# A nanobody against an Lrp/AsnC family regulator

The starting design is a 126-residue nanobody that sits across a helix and a neighbouring strand of its target, an Lrp/AsnC family transcriptional regulator from an Alphaproteobacteria bacterium. All structures and binding effects described here come from prediction rather than measurement.

Target sequence: MHCIFVQLRCHPGKTYEVADEIYRREIVSELYSTSGEYDLLMKIYLEDGVDIGKWINDNIANIPGISRSLTTLTFRAF

Starting nanobody: QVQLVESGGGLVQAGGSLRLSCAASGRGFSDYSMGWFRQAQGKEREFVATIFPFGGRAYYTNSVKGRFTISRDDATNTVYLQMNSLKPEDTAIYYCAADEAIFSKRYEEEERYQYWGQGTQVTVSS

Structure prediction before any mutation:
């Protein structure tokens, strides 16, 4: 298992709908509402060997209401 | 920064109904996952139900499915547990809990919840 984080900025008024769709897709381990430049923080576990960029395009990028995203890869927990 | 206060517990006959309330104070209630746990005398605290924000999806432990309904009212920062068809086995202290995550796959684990109420006693007589 490999852990990644994806932050999402949503179009105005769309954060609830985006969060609901993320939930319907059952793609996150945890989902948070955040302040600042992004609206949502996704914690995702992926199986080893998954092409992360392709996975994101297939499972996240096509959710209506997202204006931008930032993916953070993790390497080691301290 | 969330305080939780349960109410509505009491003594009820088997087959009866009770509605628990959990009043939340503090910021962010509408973004929190809310849950109910219970602890019978001499047992570990166990998951009962959770309700996520946004759409109000609810999940239940198997023994209460069809009998209990969790709901939330974001305008009043209150979570409810409607308990119908009560059994003596439902006797426990019921705790309200809050998780800062909108969703967690580990929602049945009490360690996921950062905020807890003091509990309200429910006693179901046979």
């Amino acid at each position: 298992m490999h852990c990644i984080f994806v932050q999402l900025r949503c179009h105005p008024g769309k954060t609830y709908e985006v969060a609901d769709e993320i939930y319907r897709r059952e793609i996150v381990s945890e989902l948070y509402s955040t302040s600042g430049e992004y609206d949502l923080l996704m914690k995702i576990y992926l199986e080893d060997g998954v092409d992360i960029g392709k996975w994101i395009n297939d499972n996240i990028a096509n959710i209506p209401g997202i204006s931008r995203s930032l993916t953070t890869l993790t390497f080691r927990a301290f | 920064q969330v305080q939780l206060v349960e109410s509505g517990g009491g003594l009820v006959q088997a087959g009866g109904s009770l509605r628990l309330s959990c009043a939340a104070s503090g910021r962010g209630f509408s973004d929190y996952s809310m849950g109910w746990f219970r602890q019978a005398q001499g047992k570990e605290r166990e998951f009962v139900a959770t309700i996520f924000p946004f759409g109000g999806r609810a999940y239940y432990t198997n023994s209460v499915k069809g009998r209990f309904t969790i709901s939330r009212d974001d305008a009043t920062n209150t979570v409810y547990l409607q308990m119908n068809s009560l059994k003596p086995e439902d006797t426990a202290i019921y705790y309200c809990a809050a998780d800062e995550a909108i969703f967690s796959k580990r929602y049945e684990e009490e360690e996921r919840y950062q905020y807890w109420g003091q509990g309200t006693q429910v006693t179901v007589s046979s």

Residues are numbered sequentially along each chain, not by an antibody scheme. The binder's CDR2 loop covers the helix, with Phe52, Phe54, Arg57 and Tyr59 against a target surface formed by Tyr16, Ala19, Asp20, Tyr23 and Arg24. CDR3 runs along the strand, where binder Ile102, Phe103 and Lys105 make backbone hydrogen bonds to target Leu31 and Ser29. Each mutant is built from the running best, initially this design, and compared with it.

## CDR2 and CDR3 on the helix and strand

With Arg57 to Ser and Glu111 to Pro, predicted affinity declines, and no reliable pose emerges. Arg57 forms a salt bridge with target Asp20 and lies against Tyr23 and Arg24, whereas Glu111 has no steady contact. Serine cannot replace that bridge, although proline could also disturb CDR3.

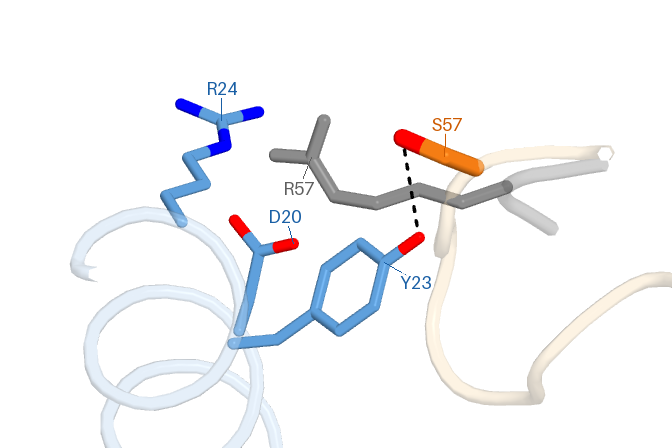
Arg57 to Ser beside target Asp20, Tyr23 and Arg24, with the old side chain gray, the new one orange and the target's residues blue. These views use one predicted model apiece and draw its polar contacts as dashes; a bond that most other predictions lack is treated as absent in the text.

Phe52 to Trp with Ala101 to Trp presumably makes the binder inferior to the running best. The original residues rest on target Tyr23 and Tyr32, respectively. The mutant cannot be placed confidently, perhaps because one or both tryptophans are too bulky.

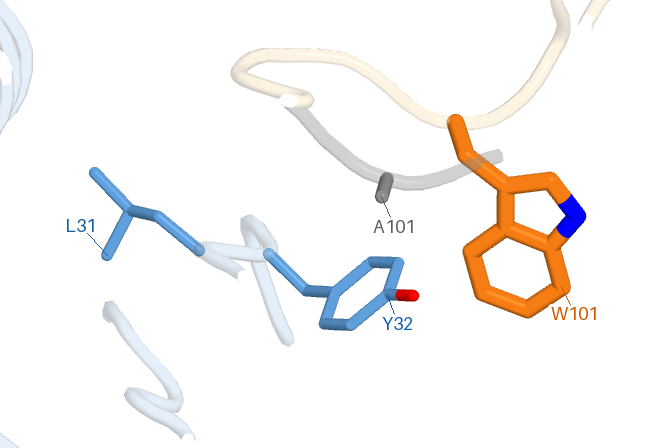
Ala101 to Trp beside target Leu31 and Tyr32.

Swapped in together, Phe54 to Leu, Phe103 to Trp and Lys105 to Val impair predicted binding. The replaced residues contact the target's helix (Phe54) and strand (Phe103 and Lys105). With both regions altered and the pose uncertain, no single cause can be identified.

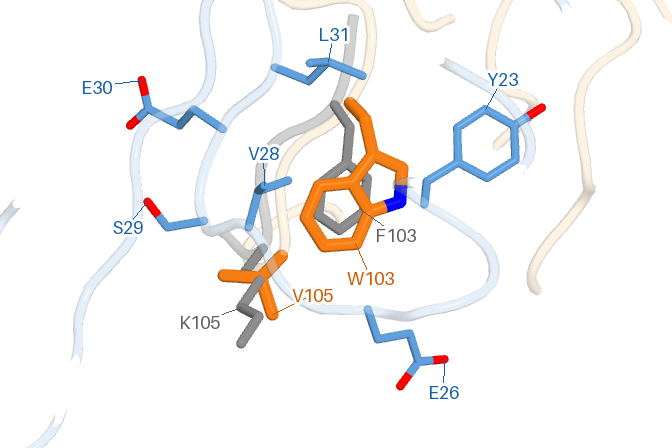
Phe103 to Trp and Lys105 to Val near target Tyr23 and Val28 through Leu31.

Combining Arg57 to Ser with Ala101 to Ser destabilizes the modelled complex, leaving no dependable pose. The salt bridge to target Asp20 is again removed, and a polar hydroxyl is added where alanine meets target Tyr32. Either could be costly.

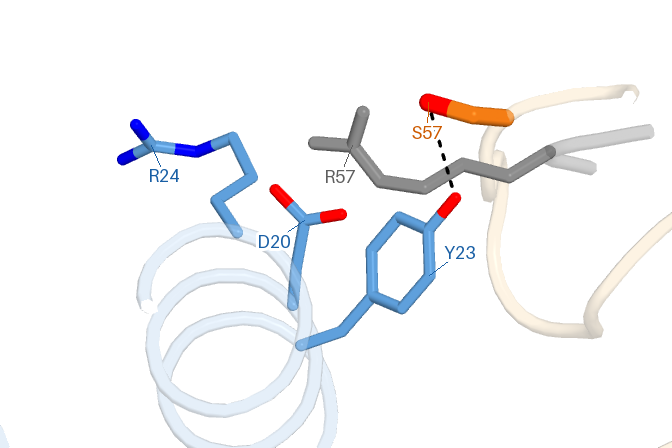
Arg57 to Ser near target Asp20, Tyr23 and Arg24.

For the mutant carrying Phe54 to Tyr, Arg57 to Met and Phe103 to Leu, computed affinity falls. Methionine keeps much of arginine's length but lacks the charge that suits target Asp20, while leucine removes a ring from target Tyr23 and Val28. The pose is unresolved, so these remain possible explanations.

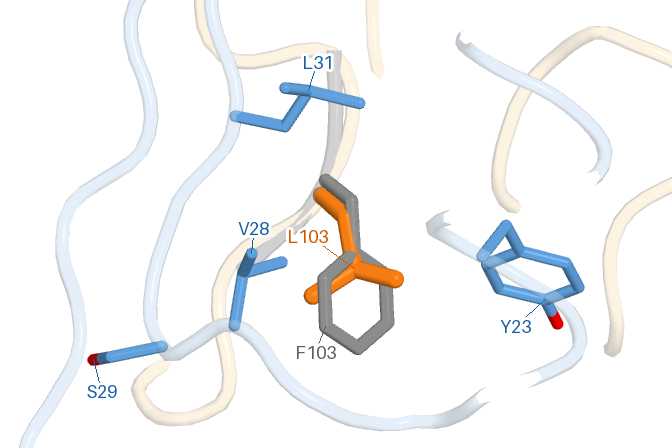
Phe103 to Leu beside target Tyr23, Val28, Ser29 and Leu31.

## Around the tip of CDR2

Pro53 to Phe is expected to make the binder superior to the running best. Proline has no steady contact, but phenylalanine reaches target Tyr16. Binder Phe54 also gains contact with target Tyr23, while Arg57 stops leaning on target Arg24. The new aromatic pairing plausibly buries more nonpolar surface, and Phe53 is carried forward.

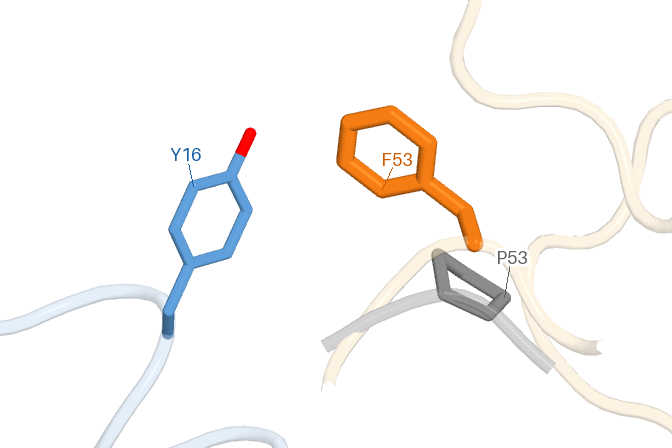
Pro53 to Phe beside target Tyr16.

Introducing Phe54 to Tyr and Glu100 to Pro leaves predicted binding about the same. Phe54, by now against target Ala19, Asp20, Tyr23 and Leu31, gives way to a tyrosine against Tyr16 and Ala19. Position 100 only grazes target Tyr32 either way, and binder Ile102 loses contact with target Ser33. Neither mutation is kept.

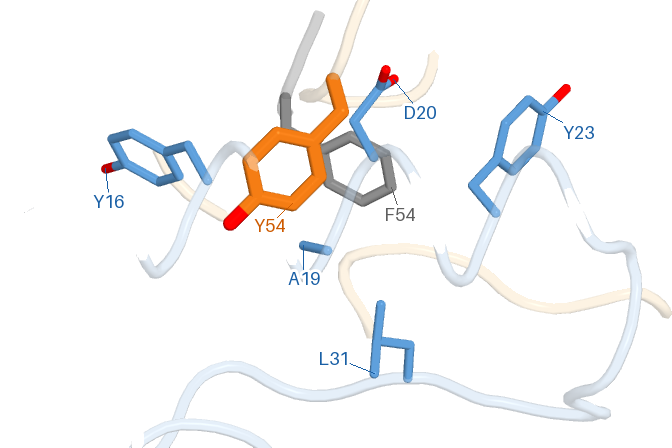
Phe54 to Tyr among target Tyr16, Ala19, Asp20, Tyr23 and Leu31.

Reverting Phe53 to Pro alongside Lys105 to Arg destabilizes the predicted complex. Position 53 trades its packing on target Tyr16 for a backbone hydrogen bond to Tyr23, which binder Ile102 now also contacts. Arg105 preserves the hold on target Ser29 but not Val28. Given the earlier gain from Phe53, losing its ring is the likelier cause.

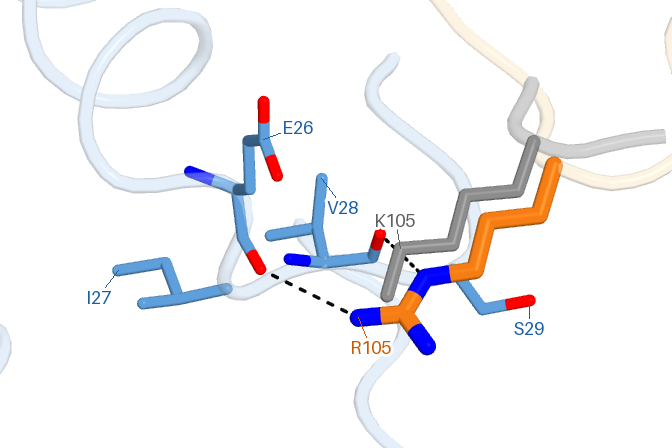
Lys105 to Arg beside target Glu26, Ile27, Val28 and Ser29.

## The strand pairing and its surroundings

With Ile102 to Pro and Phe103 to Tyr, predicted affinity drops sharply, and no convincing pose remains. Both original residues hydrogen-bond to the backbone of target Leu31. Proline lacks an amide hydrogen and restricts the backbone, so it may break this pairing, though tyrosine's hydroxyl could also fit poorly.

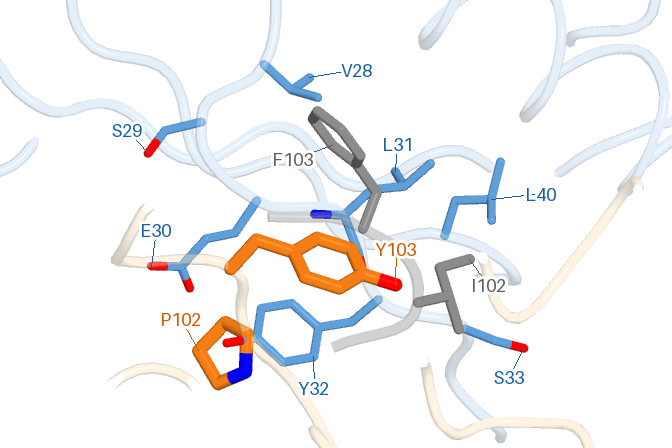
Ile102 to Pro and Phe103 to Tyr, laid onto the earlier design's pose, near target Val28 through Ser33 and Leu40.

Ile102 to Thr alone presumably makes the binder far inferior to the running best. Isoleucine nestles against target Leu31, Tyr32 and Ser33. Threonine is similarly branched but smaller and polar, and the mutant has no trustworthy pose, suggesting that this site needs a nonpolar side chain.

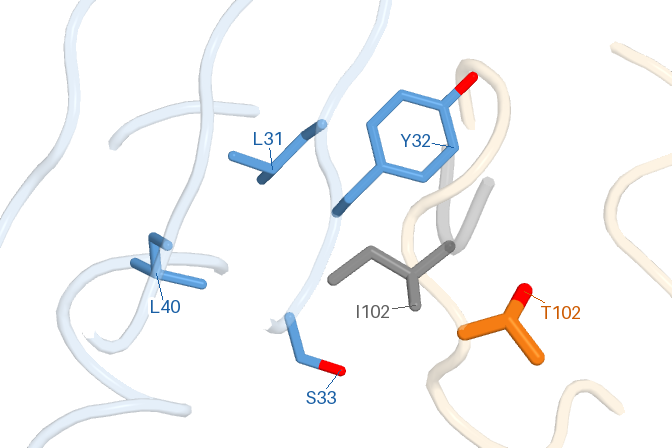
Ile102 to Thr beside target Leu31, Tyr32, Ser33 and Leu40.

Together, Asp31 to Thr, Phe53 to Pro and Ala101 to Ser severely impair modelled binding and leave the pose in doubt. Binder Asp31, in CDR1, only brushes target Ser33. The other mutations remove the ring on target Tyr16 and add polarity beside Tyr32, making them more plausible causes.

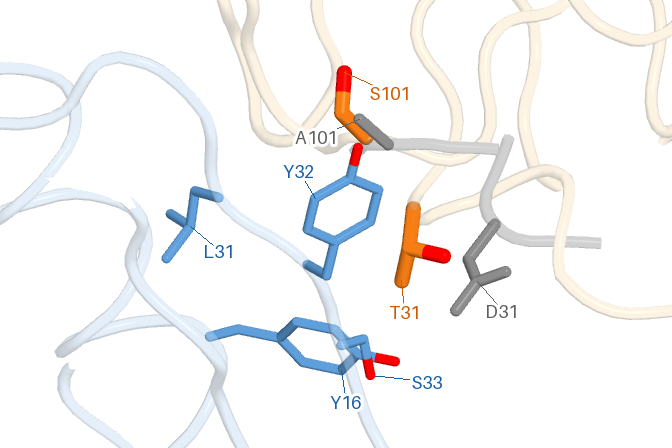
Ala101 to Ser and Asp31 to Thr near target Tyr16, Leu31, Tyr32 and Ser33.

Pairing Arg57 to Ser with Glu100 to Arg greatly destabilizes the computed complex, which has no reliable pose. The bridge to target Asp20 goes, and the charge reverses at a position that scarcely meets target Tyr32. Every mutant lacking Arg57 fares worse in prediction, implicating the bridge, although each carries other mutations.

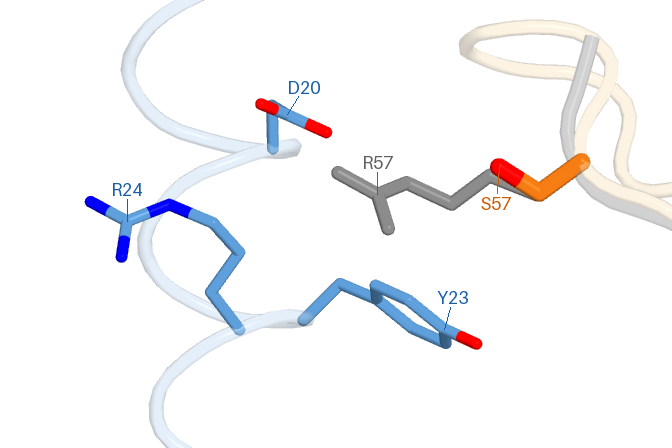
Arg57 to Ser, laid onto the earlier design's pose, near target Asp20, Tyr23 and Arg24.

## The helix face and the Glu30 edge

For the Phe54 to Val mutant, predicted affinity improves. Valine keeps contact with target Ala19 and Asp20 but gives up Tyr23 and Leu31, and binder Lys105 leaves target Val28. Lost contacts do not explain a gain; possibly a compact side chain fits more easily beside Phe53. Val54 joins the running best.

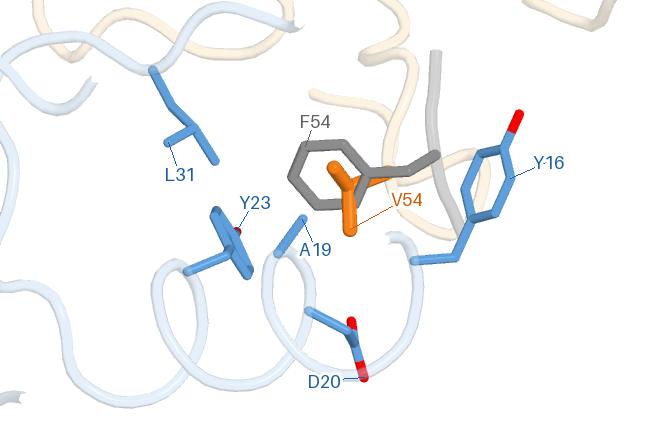
Phe54 to Val among target Tyr16, Ala19, Asp20, Tyr23 and Leu31.

Ser104 to Gln, Lys105 to Arg and Arg112 to Lys are jointly expected to make the binder superior to the running best. Serine hardly reaches the target, whereas the longer glutamine lies against Glu30 and hydrogen-bonds to it. Arg105 retains the contacts with target Ser29. Lys112 only skims target Glu30, giving up arginine's salt bridge there and its hydrogen bond to Tyr32. Glutamine may compensate, but its effect is not isolated. All three are kept.

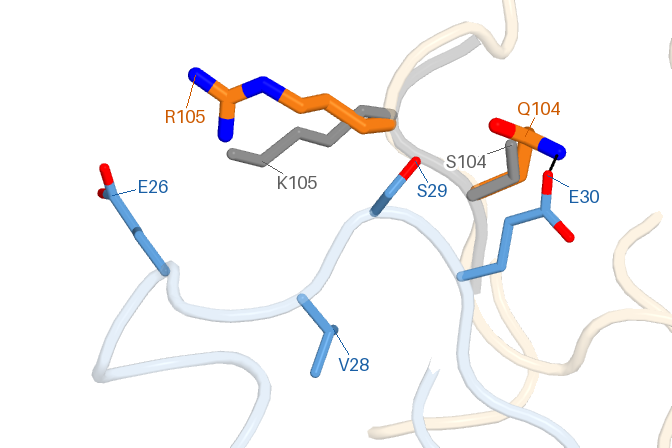
Lys105 to Arg and Ser104 to Gln near target Glu26, Val28, Ser29 and Glu30.

## The rim of the interface

Swapped into the running best, Glu100 to Gly impairs predicted binding. Both residues make only marginal contact with target Tyr32, so the contacts offer no explanation. Glycine may loosen CDR3, an inference consistent with rigid proline being tolerated in an earlier mutant.

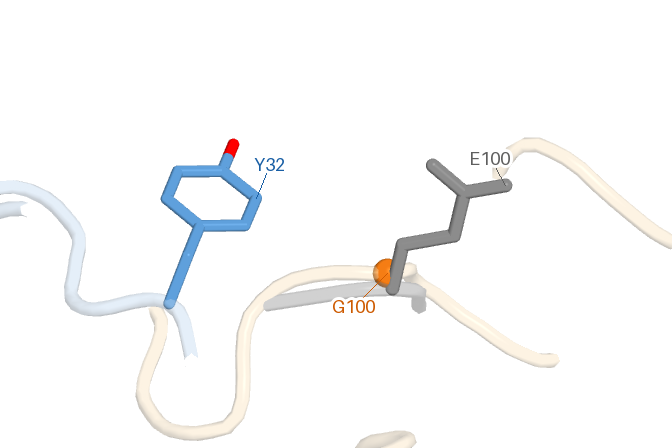
Glu100 to Gly beside target Tyr32.

Tyr59 to Lys with Glu109 to Asp stabilizes the modelled complex. Tyr59 stacks against target Tyr23 and hydrogen-bonds to it, while lysine just grazes it. Binder Phe52 gains contact with that ring, and Val54 loses contact with target Asp20. Position 109 has no steady contact before or after. These shifts do not clearly account for the gain, and both mutations are carried forward.

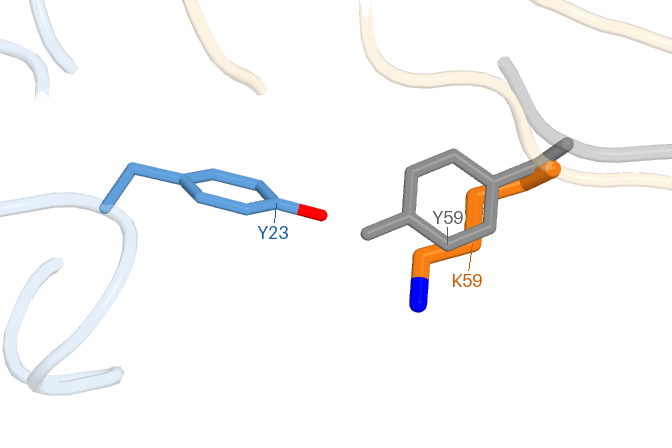
Tyr59 to Lys beside target Tyr23.

## CDR3 side chains around Leu31

For the Ile102 to Ala mutant, computed affinity declines. The backbone hydrogen bond to target Leu31 survives, but packing against Leu31, Tyr32 and Ser33 disappears. Alongside the threonine result, this suggests that the site needs both bulk and nonpolar character.

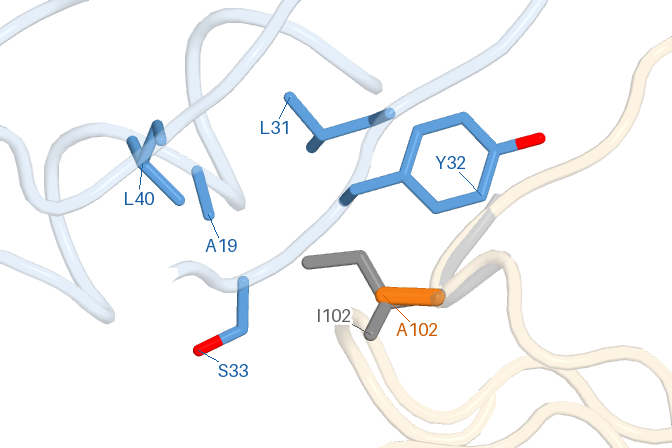
Ile102 to Ala near target Ala19, Leu31, Tyr32, Ser33 and Leu40.

Ala101 to Gly with Phe103 to Leu presumably leaves the binder far inferior to the running best, and its pose is uncertain. Glycine removes the methyl group against target Tyr32, and leucine replaces the ring against Tyr23 and Val28. Reduced packing and a looser loop could both contribute.

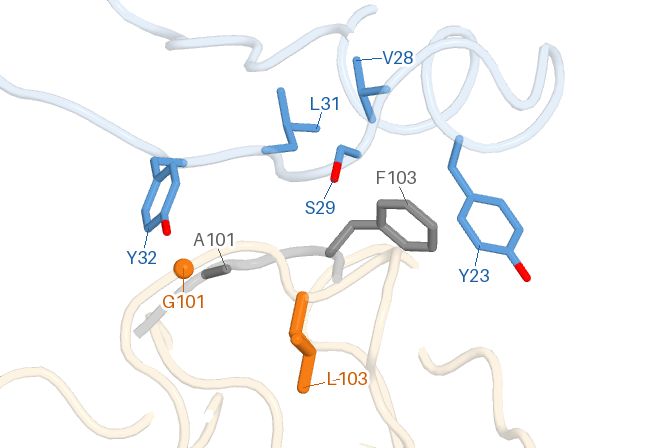
Phe103 to Leu and Ala101 to Gly, laid onto the earlier design's pose, near target Tyr23, Val28, Ser29, Leu31 and Tyr32.

On its own, Phe103 to Trp weakens predicted binding. Tryptophan retains the contacts with target Tyr23, Val28 and Leu31 and adds Ser29. The contacts therefore do not explain the decline, though the larger ring may fit with some strain.

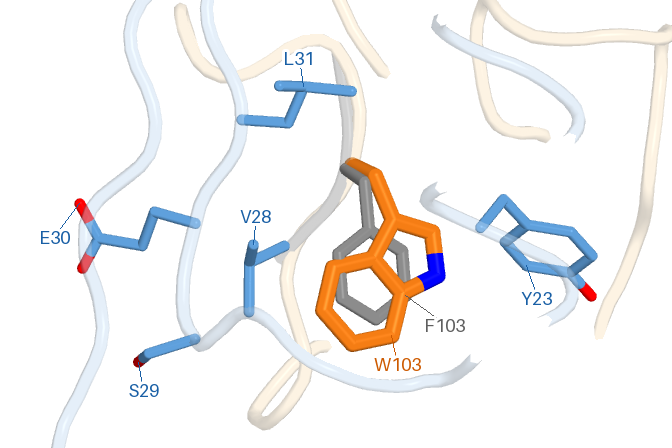
Phe103 to Trp beside target Tyr23 and Val28 through Leu31.

## What the target wants from a binder

The overall best design carries Phe53, Val54, Lys59, Gln104, Arg105, Asp109 and Lys112. It is predicted to bind far better than the starting design, with a confidently modelled interface.

Final nanobody: QVQLVESGGGLVQAGGSLRLSCAASGRGFSDYSMGWFRQAQGKEREFVATIFFVGGRAKYTNSVKGRFTISRDDATNTVYLQMNSLKPEDTAIYYCAADEAIFQRRYEDEEKYQYWGQGTQVTVSS

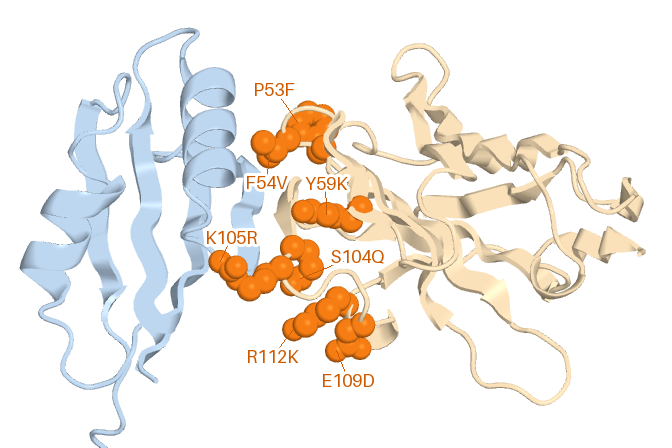
The whole final complex, with the target pale blue, the binder pale orange and side chains that differ from the start as orange spheres.

On the helix, the predictions favor binder Phe53 against target Tyr16 and a compact valine at position 54 against Ala19 and Tyr23. They also support retaining Phe52 on target Tyr23 and the positive Arg57 opposite Asp20, though neither is mutated alone.

On the strand, they favor backbone pairing with target Leu31 and Ser29, supported by a small Ala101, a bulky nonpolar Ile102 and a phenylalanine at position 103. The adjoining edge suits long polar side chains, favored as a group. In the final model, Gln104 rests on target Glu30, Lys112 forms a salt bridge with it, and Arg105 hydrogen-bonds to the backbone of target Glu26 and Val28.

The predictions argue against shrinking Ile102 or making it polar, enlarging Phe103 to tryptophan, and placing glycine at position 100. Less directly, they discourage removing the charge at 57, replacing Ala101 or putting proline into the strand pairing. Extra contact is not always favored: each side chain appears to need the size and polarity of its particular site.